# A nanobody against Schistosoma dynein light chain

The target is dynein light chain from Schistosoma: MSSLKAIIKSVDMPDVMQQDAVDICAMAIKKYSMEKDIAAFMKKEFDRKYSPSWHCIVGSHFGTYISHEAKHFIYFFLDNHAVVLFRTGTVN

The starting nanobody, numbered sequentially rather than by an antibody scheme, is: QVQLVESGGGLVQAGGSLRLSCAASGSILSEKAVGWYRQAPGKQRELVAAILRSGWTDYADSVKGRFTISRGNAKNTVYLQMNSLSVEDTAVYYCAATMAVIPSGSYPTDDFQYWGQGTQVTVSS

This is the structural model for those sequences.
């Protein structure tokens, strides 16, 4: 049974960007069955819309310990997937 | 604790306009996704328009171009401007709200926790 709403577990991200994350994730879940493909789609769309470098983890049970740019992090559940999406700065 | 009150309904001639208001007491609607639904006699309640916390808006195909959902300057009010009304728009109109982040494009009633009591809109020929 798929959920039509996202459960936000942790967030440091503007509302418009949160909505984009949820919408793009919903689109990816309809298009791809493998979690690695969902994650790739999320990362690529966010790099395109909000500039690199985004990172995405999709799974059902995992721990993370990461650093991210301020206002560029979200952890949510949608349709039985746990999703972490965050940005780091560019290396110069 | 959120109570929603619709106003602005009434009788209007076909081709006319109405503006519905949804006001929240004890809460801020700008922090919520808000939807307008309607229910005609003998029919299921259907989405008319939604405005998400992000500002994104969606409309039912039957009202696109005629209806506009917007937030008021006060953070506790949402409007539905209804133009070019026809007899098929006759229904009870309900305001609904949720704290959840809902993917755009589909707005099932079960995702909304707060509902108003409804306001009647009647369009006469």

All structures and outcomes described here are computed predictions, and none comes from an experiment.

## The CDR2 and CDR3 loops

The first step, L52T+V101F, ranks lower than the starting design, which remains the parent, the best design so far. In that parent, Leu52 of CDR2 rests against the target's Gln19. Val101 of CDR3 shares a backbone hydrogen bond with target Ala6 and lies against Ile8 and Val22. The variant has no reliable pose, and this step alone cannot separate the two mutations.

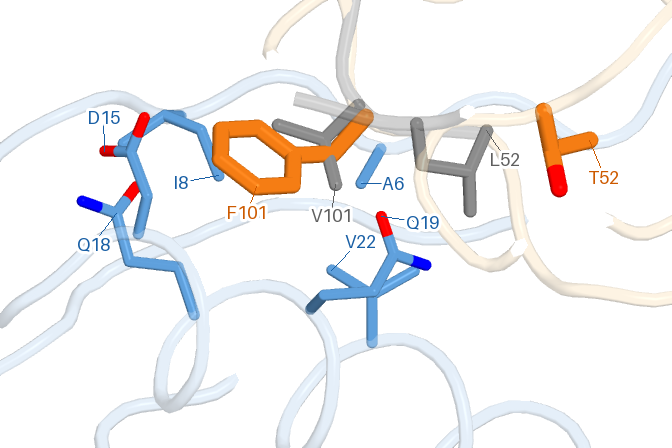
V101F and L52T near target Ala6, Ile8, Asp15, Gln18, Gln19 and Val22, with old side chains gray, new ones orange and target residues blue. Here and below, any dashes link polar atoms that lie close in one sampled model; only those that persist from model to model count as bonds in the text.

V101E also ranks lower. Glutamate brings a charge to a position where valine touches the target's nonpolar Ile8 and Val22. No dependable pose emerges, but stripping water from a carboxylate in such surroundings is plausibly costly.

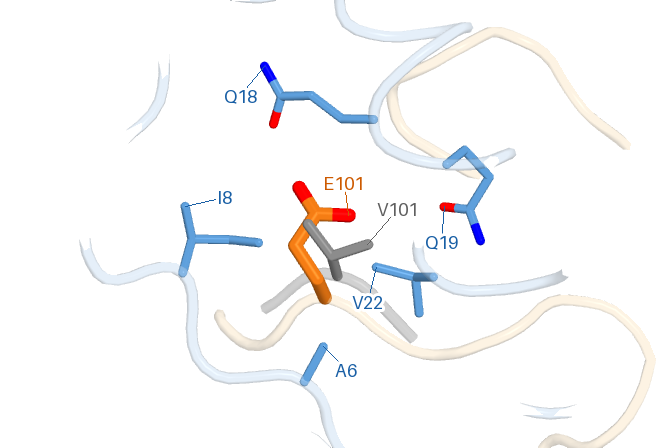
V101E with target Ala6, Ile8, Gln18, Gln19 and Val22.

S104N, in CDR3, is predicted to be harmful. The parent's Ser104 hydrogen bonds to target Asp23 through both its backbone and its hydroxyl. Asparagine can donate hydrogen bonds too, but its greater reach may spoil this paired geometry. The variant's placement is too uncertain to confirm that.

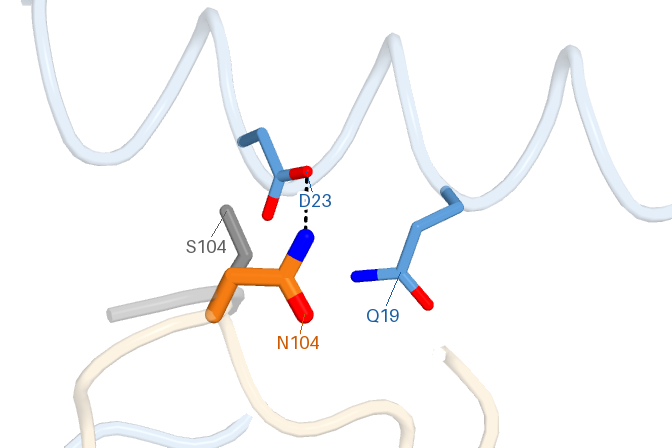
S104N beside target Gln19 and Asp23.

L52V leaves the ranking about the same, and the parent is retained. Valine preserves the hydrocarbon character of the leucine that meets target Gln19, which may be why it is tolerated. Without a trustworthy pose, it is unclear whether the shorter side chain keeps the contact.

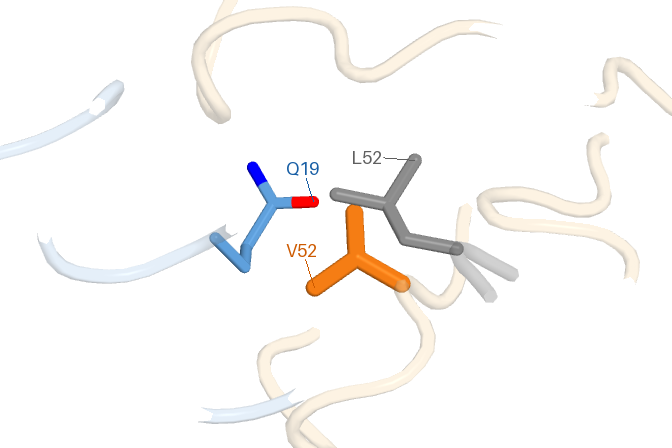
L52V beside target Gln19.

V101F on its own ranks higher and becomes the parent. Phe101 keeps the backbone bond to target Ala6 and the contact with Ile8, and reaches Asp15, Gln18 and Gln19 on the target's helix. The ring probably fills the space between strand and helix better than valine does.

Elsewhere, binder Ile102 gains contact with target Lys5 and binder Asp111 bonds to target Ser3, while binder Ser54 loses target Gln19. Since V101F helps alone, L52T appears to be the liability in the first step, at least alongside phenylalanine.

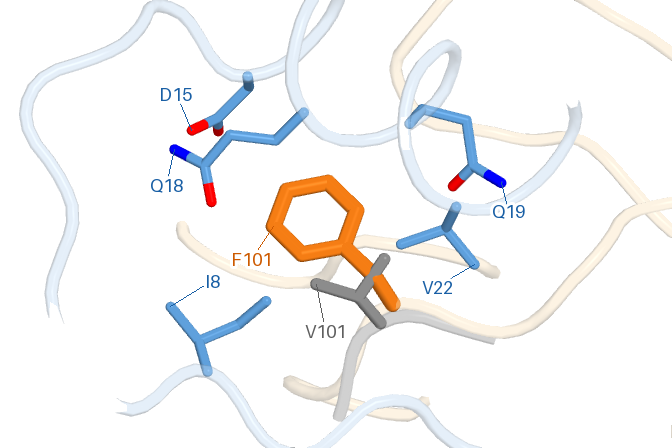
V101F among target Ile8, Asp15, Gln18, Gln19 and Val22.

## The target's N-terminal segment and helix

With D111E in CDR3, the design ranks far lower. The parent's Asp111 lies along target Ser3, Leu4 and Lys5, hydrogen bonding to the serine and to the backbone of the other two. Glutamate has the same charge yet gives no reliable pose, suggesting that one extra methylene misplaces the carboxylate.

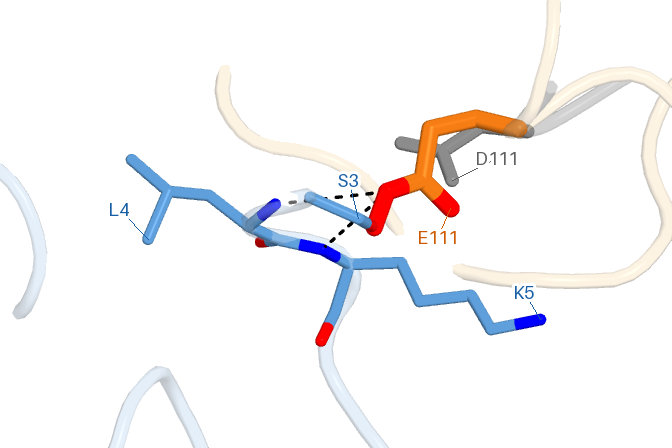
D111E alongside target Ser3, Leu4 and Lys5.

W56R+P103T is predicted to be helpful, and both mutations pass into the parent. In CDR2, Trp56 has no lasting target contact, whereas Arg56 forms a salt bridge with target Asp23. In CDR3, Pro103 touches target Leu4, Val22 and Ala26. Thr103 keeps Leu4 and adds a backbone hydrogen bond to it, perhaps using the amide hydrogen that proline lacks.

Binder Phe101 also trades packing against target Asp15 for Ala6, and binder Asp111 loses its bond to the target's Leu4 backbone. Either mutation, or both, could account for the gain.

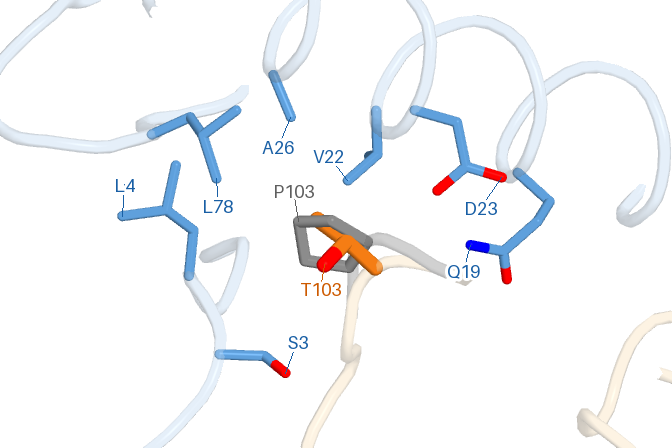
P103T with target Ser3, Leu4, Gln19, Val22, Asp23, Ala26 and Leu78.

The next step, S54D+Q113D, ranks lower. In CDR2, Asp54 touches the same target residues as Ser54 does in this parent: Asp15, Val16 and Gln19. In CDR3, Gln113 only grazes target Lys5, while Asp113 forms a salt bridge with it. Among other shifts, binder Phe101 loses packing against target Ala6 and Val22, and binder Pro108 loses target Met1. These losses, or repulsion between Asp54 and target Asp15, may outweigh the new bridge.

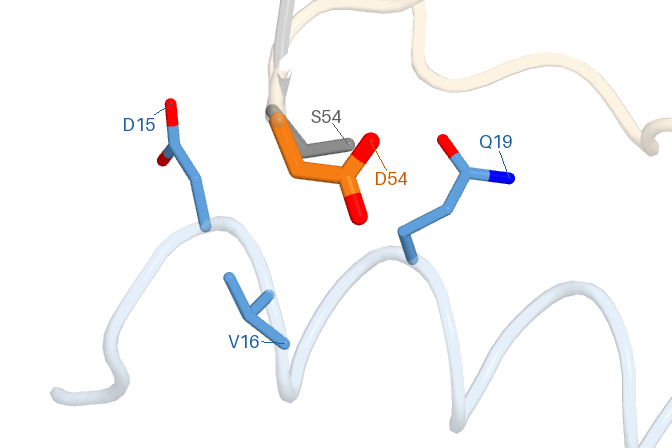
S54D near target Asp15, Val16 and Gln19.

L52T+D111N is predicted to be very harmful. The parent's Leu52 contacts target Gln19, and its Asp111 now bonds to both the side chain and the backbone of target Ser3. The pair shortens one residue and neutralizes the other, and the variant cannot be placed with confidence. Either change could contribute.

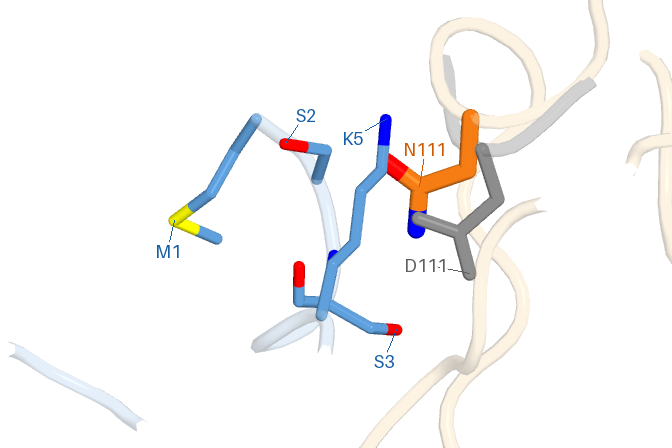
D111N, with the variant laid onto the parent's pose, near target Met1, Ser2, Ser3 and Lys5.

## CDR3 between strand and helix

F101K+S106T ranks far lower. Lys101 retains the backbone bond and packing with target Ala6, but gives up the ring's contacts with Ile8, Gln18, Gln19 and Val22. Binder Ser106 merely brushes target Ser3, and Thr106 has no steady partner. Loss of the ring is the likelier cause, although the step does not isolate it.

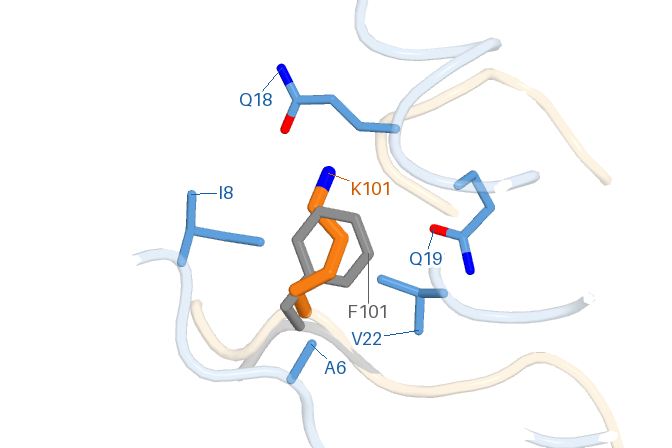
F101K among target Ala6, Ile8, Gln18, Gln19 and Val22.

F101R is predicted to be harmful. Arg101 keeps the backbone bond to target Ala6, forms a salt bridge with Asp15 and hydrogen bonds to Gln18 and Gln19. These polar links replace the ring's packing, including that against target Ile8 and Val22. Polar groups must give up water to pair with each other, so the exchange probably returns less than it costs.

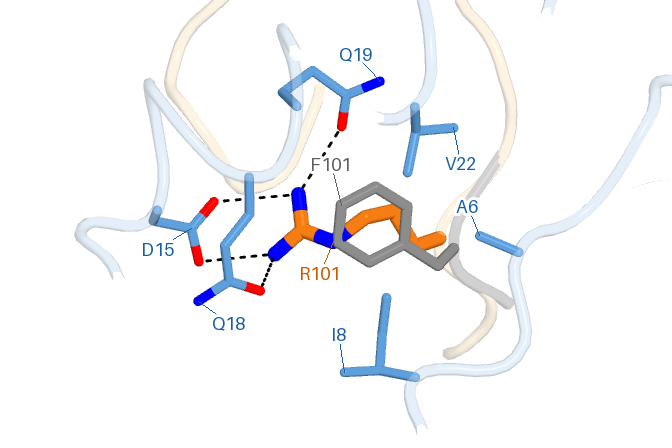
F101R with target Ala6, Ile8, Asp15, Gln18, Gln19 and Val22.

After T103Q, the design ranks much lower. The parent's Thr103 sits against target Leu4 and pairs with its backbone. Glutamine could in principle make the same backbone bond, so its longer, more flexible side chain is the suspect, though no firm pose shows what goes amiss.

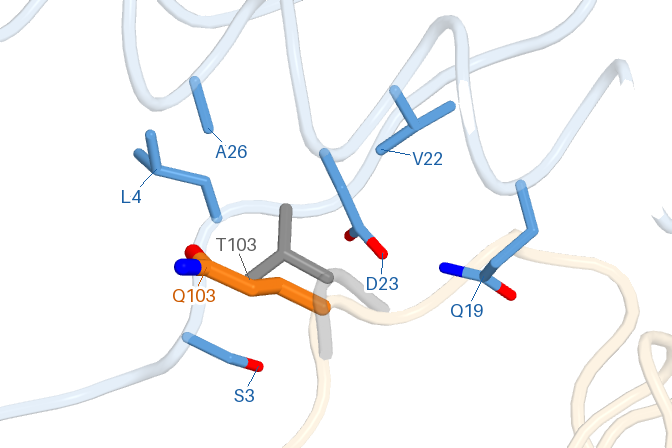
T103Q near target Ser3, Leu4, Gln19, Val22, Asp23 and Ala26.

T103R+D111F likewise ranks far lower. A long cation replaces the threonine beside target Leu4, and a ring with no hydrogen-bonding group replaces the aspartate that holds target Ser3. Both changes could disturb the fit along this segment, but their shares are unknown and the pose is unresolved.

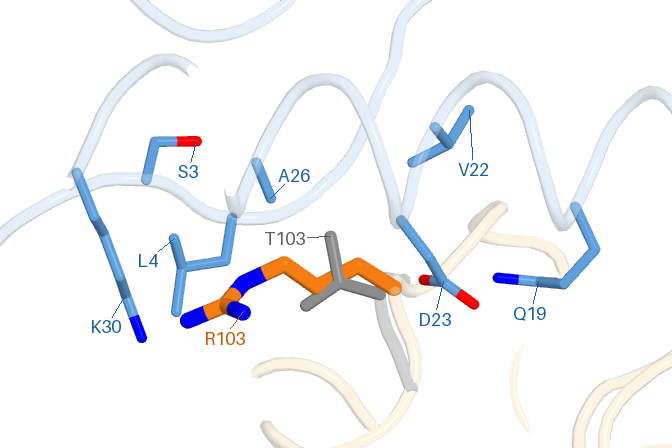
T103R with target Ser3, Leu4, Gln19, Val22, Asp23, Ala26 and Lys30.

## CDR3 at the target's first residues

P108T is predicted to be strongly harmful. Pro108 lies against target Met1 and Ser2, whereas Thr108 only skims Ser2. Binder Asp111 also loses its packing against target Ser3, and new hydrogen bonds from binder Thr103 and Ser106 do not compensate. Proline may provide both a contact surface and a restraint on the loop's shape.

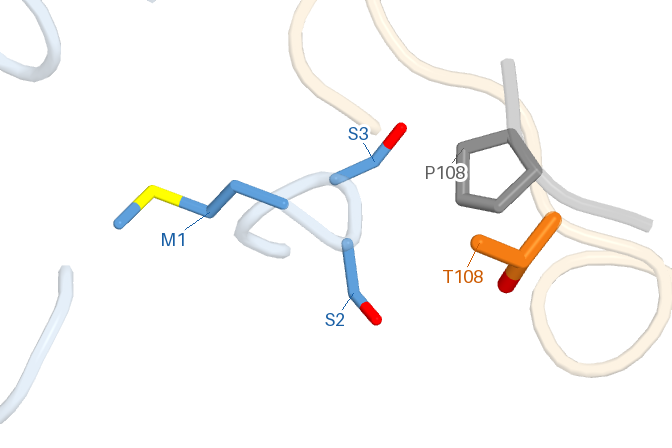
P108T beside target Met1, Ser2 and Ser3.

D111N, now by itself, ranks far lower. Asparagine is nearly the size of the aspartate that bonds to target Ser3, but it is neutral and swaps an acceptor oxygen for a donor group. No convincing pose results, and the carboxylate itself appears to matter. This mutation would suffice to explain the large drop with L52T+D111N.

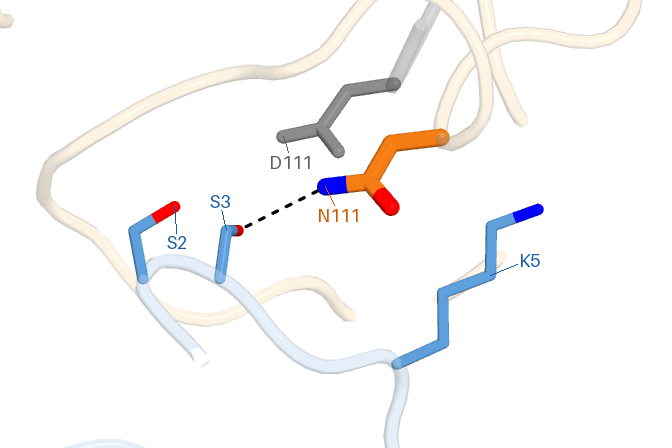
D111N near target Ser2, Ser3 and Lys5.

D111A is also predicted to do great harm. A methyl group cannot reproduce the aspartate's hydrogen bonds to target Ser3, and the placement is again uncertain. Together with the glutamate and asparagine variants, this suggests that the site depends on both charge and length.

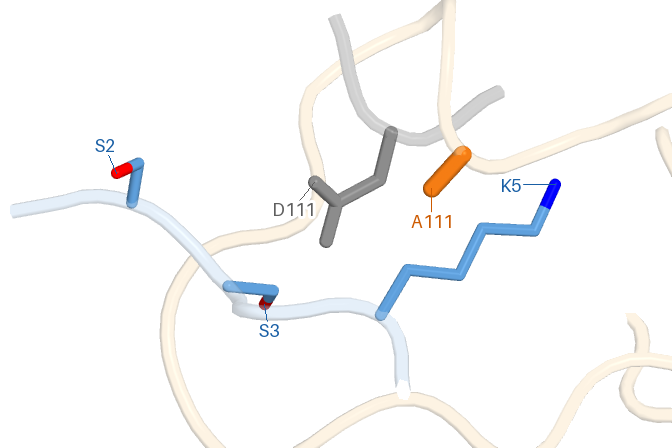
D111A near target Ser2, Ser3 and Lys5.

## CDR1 and the aromatic contact of CDR3

E31I, in CDR1, ranks higher and is carried into the parent. The mutation exchanges a negative charge for a branched hydrocarbon, but neither Glu31 nor Ile31 has a persistent contact with the target. The contacts do not explain the gain.

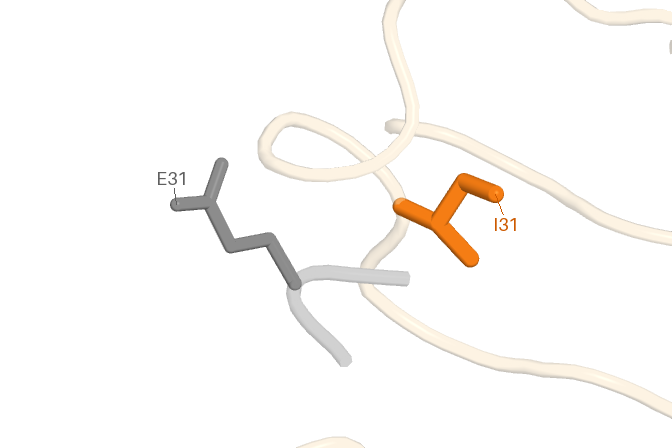
E31I, with the old binder laid onto the new pose and no target residue close enough to draw.

F101Y ranks far below this parent. Phe101 is surrounded by target Ala6, Ile8, Gln18, Gln19 and Val22, and tyrosine adds only a hydroxyl at the ring's tip. The variant has no dependable pose, possibly because the site offers that hydroxyl neither room nor a well-placed partner.

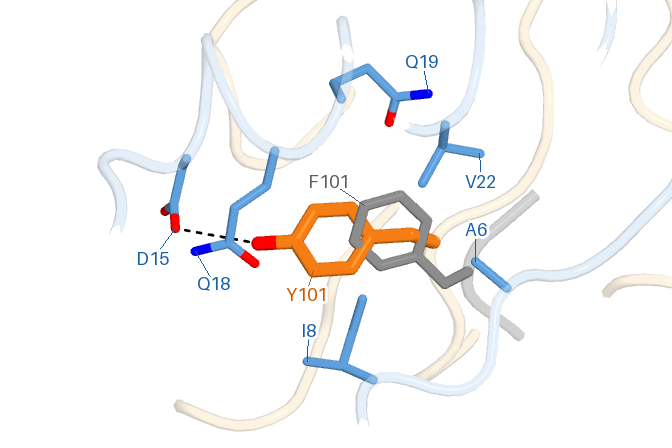
F101Y among target Ala6, Ile8, Asp15, Gln18, Gln19 and Val22.

## The interface as a whole

The best design carries E31I+W56R+V101F+P103T. It ranks far higher than the start, and its interface is predicted with confidence.

Its sequence is: QVQLVESGGGLVQAGGSLRLSCAASGSILSIKAVGWYRQAPGKQRELVAAILRSGRTDYADSVKGRFTISRGNAKNTVYLQMNSLSVEDTAVYYCAATMAFITSGSYPTDDFQYWGQGTQVTVSS

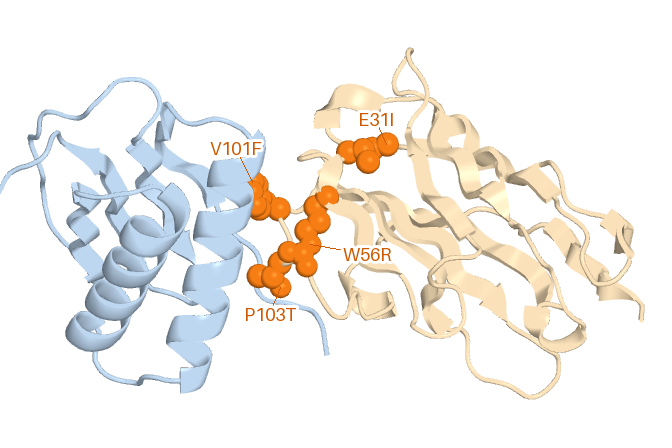
The whole final complex, with the target pale blue, the binder pale orange and the side chains that differ from the start as orange spheres.

The predictions favor a binder whose CDR3 pairs with the backbone of target Leu4 and Ala6 and sets phenylalanine at position 101 between strand and helix. They favor Pro108 and Asp111 against the target's first three residues, where binder Asp110 also makes contact, and a small hydrogen-bonding serine at 104 facing target Asp23. Threonine at 103 and arginine at 56, which bridges to that same Asp23, are supported as a pair. An aliphatic residue suits position 52, and isoleucine is preferred to glutamate at 31 for reasons the contacts leave open.

The predictions disfavor a charge or a ring hydroxyl at 101, longer side chains at 103 and 104, threonine at 108 and probably at 52, and every tested replacement of Asp111. An added salt bridge is no guarantee of better predicted binding, particularly when packing at position 101 is lost along with it.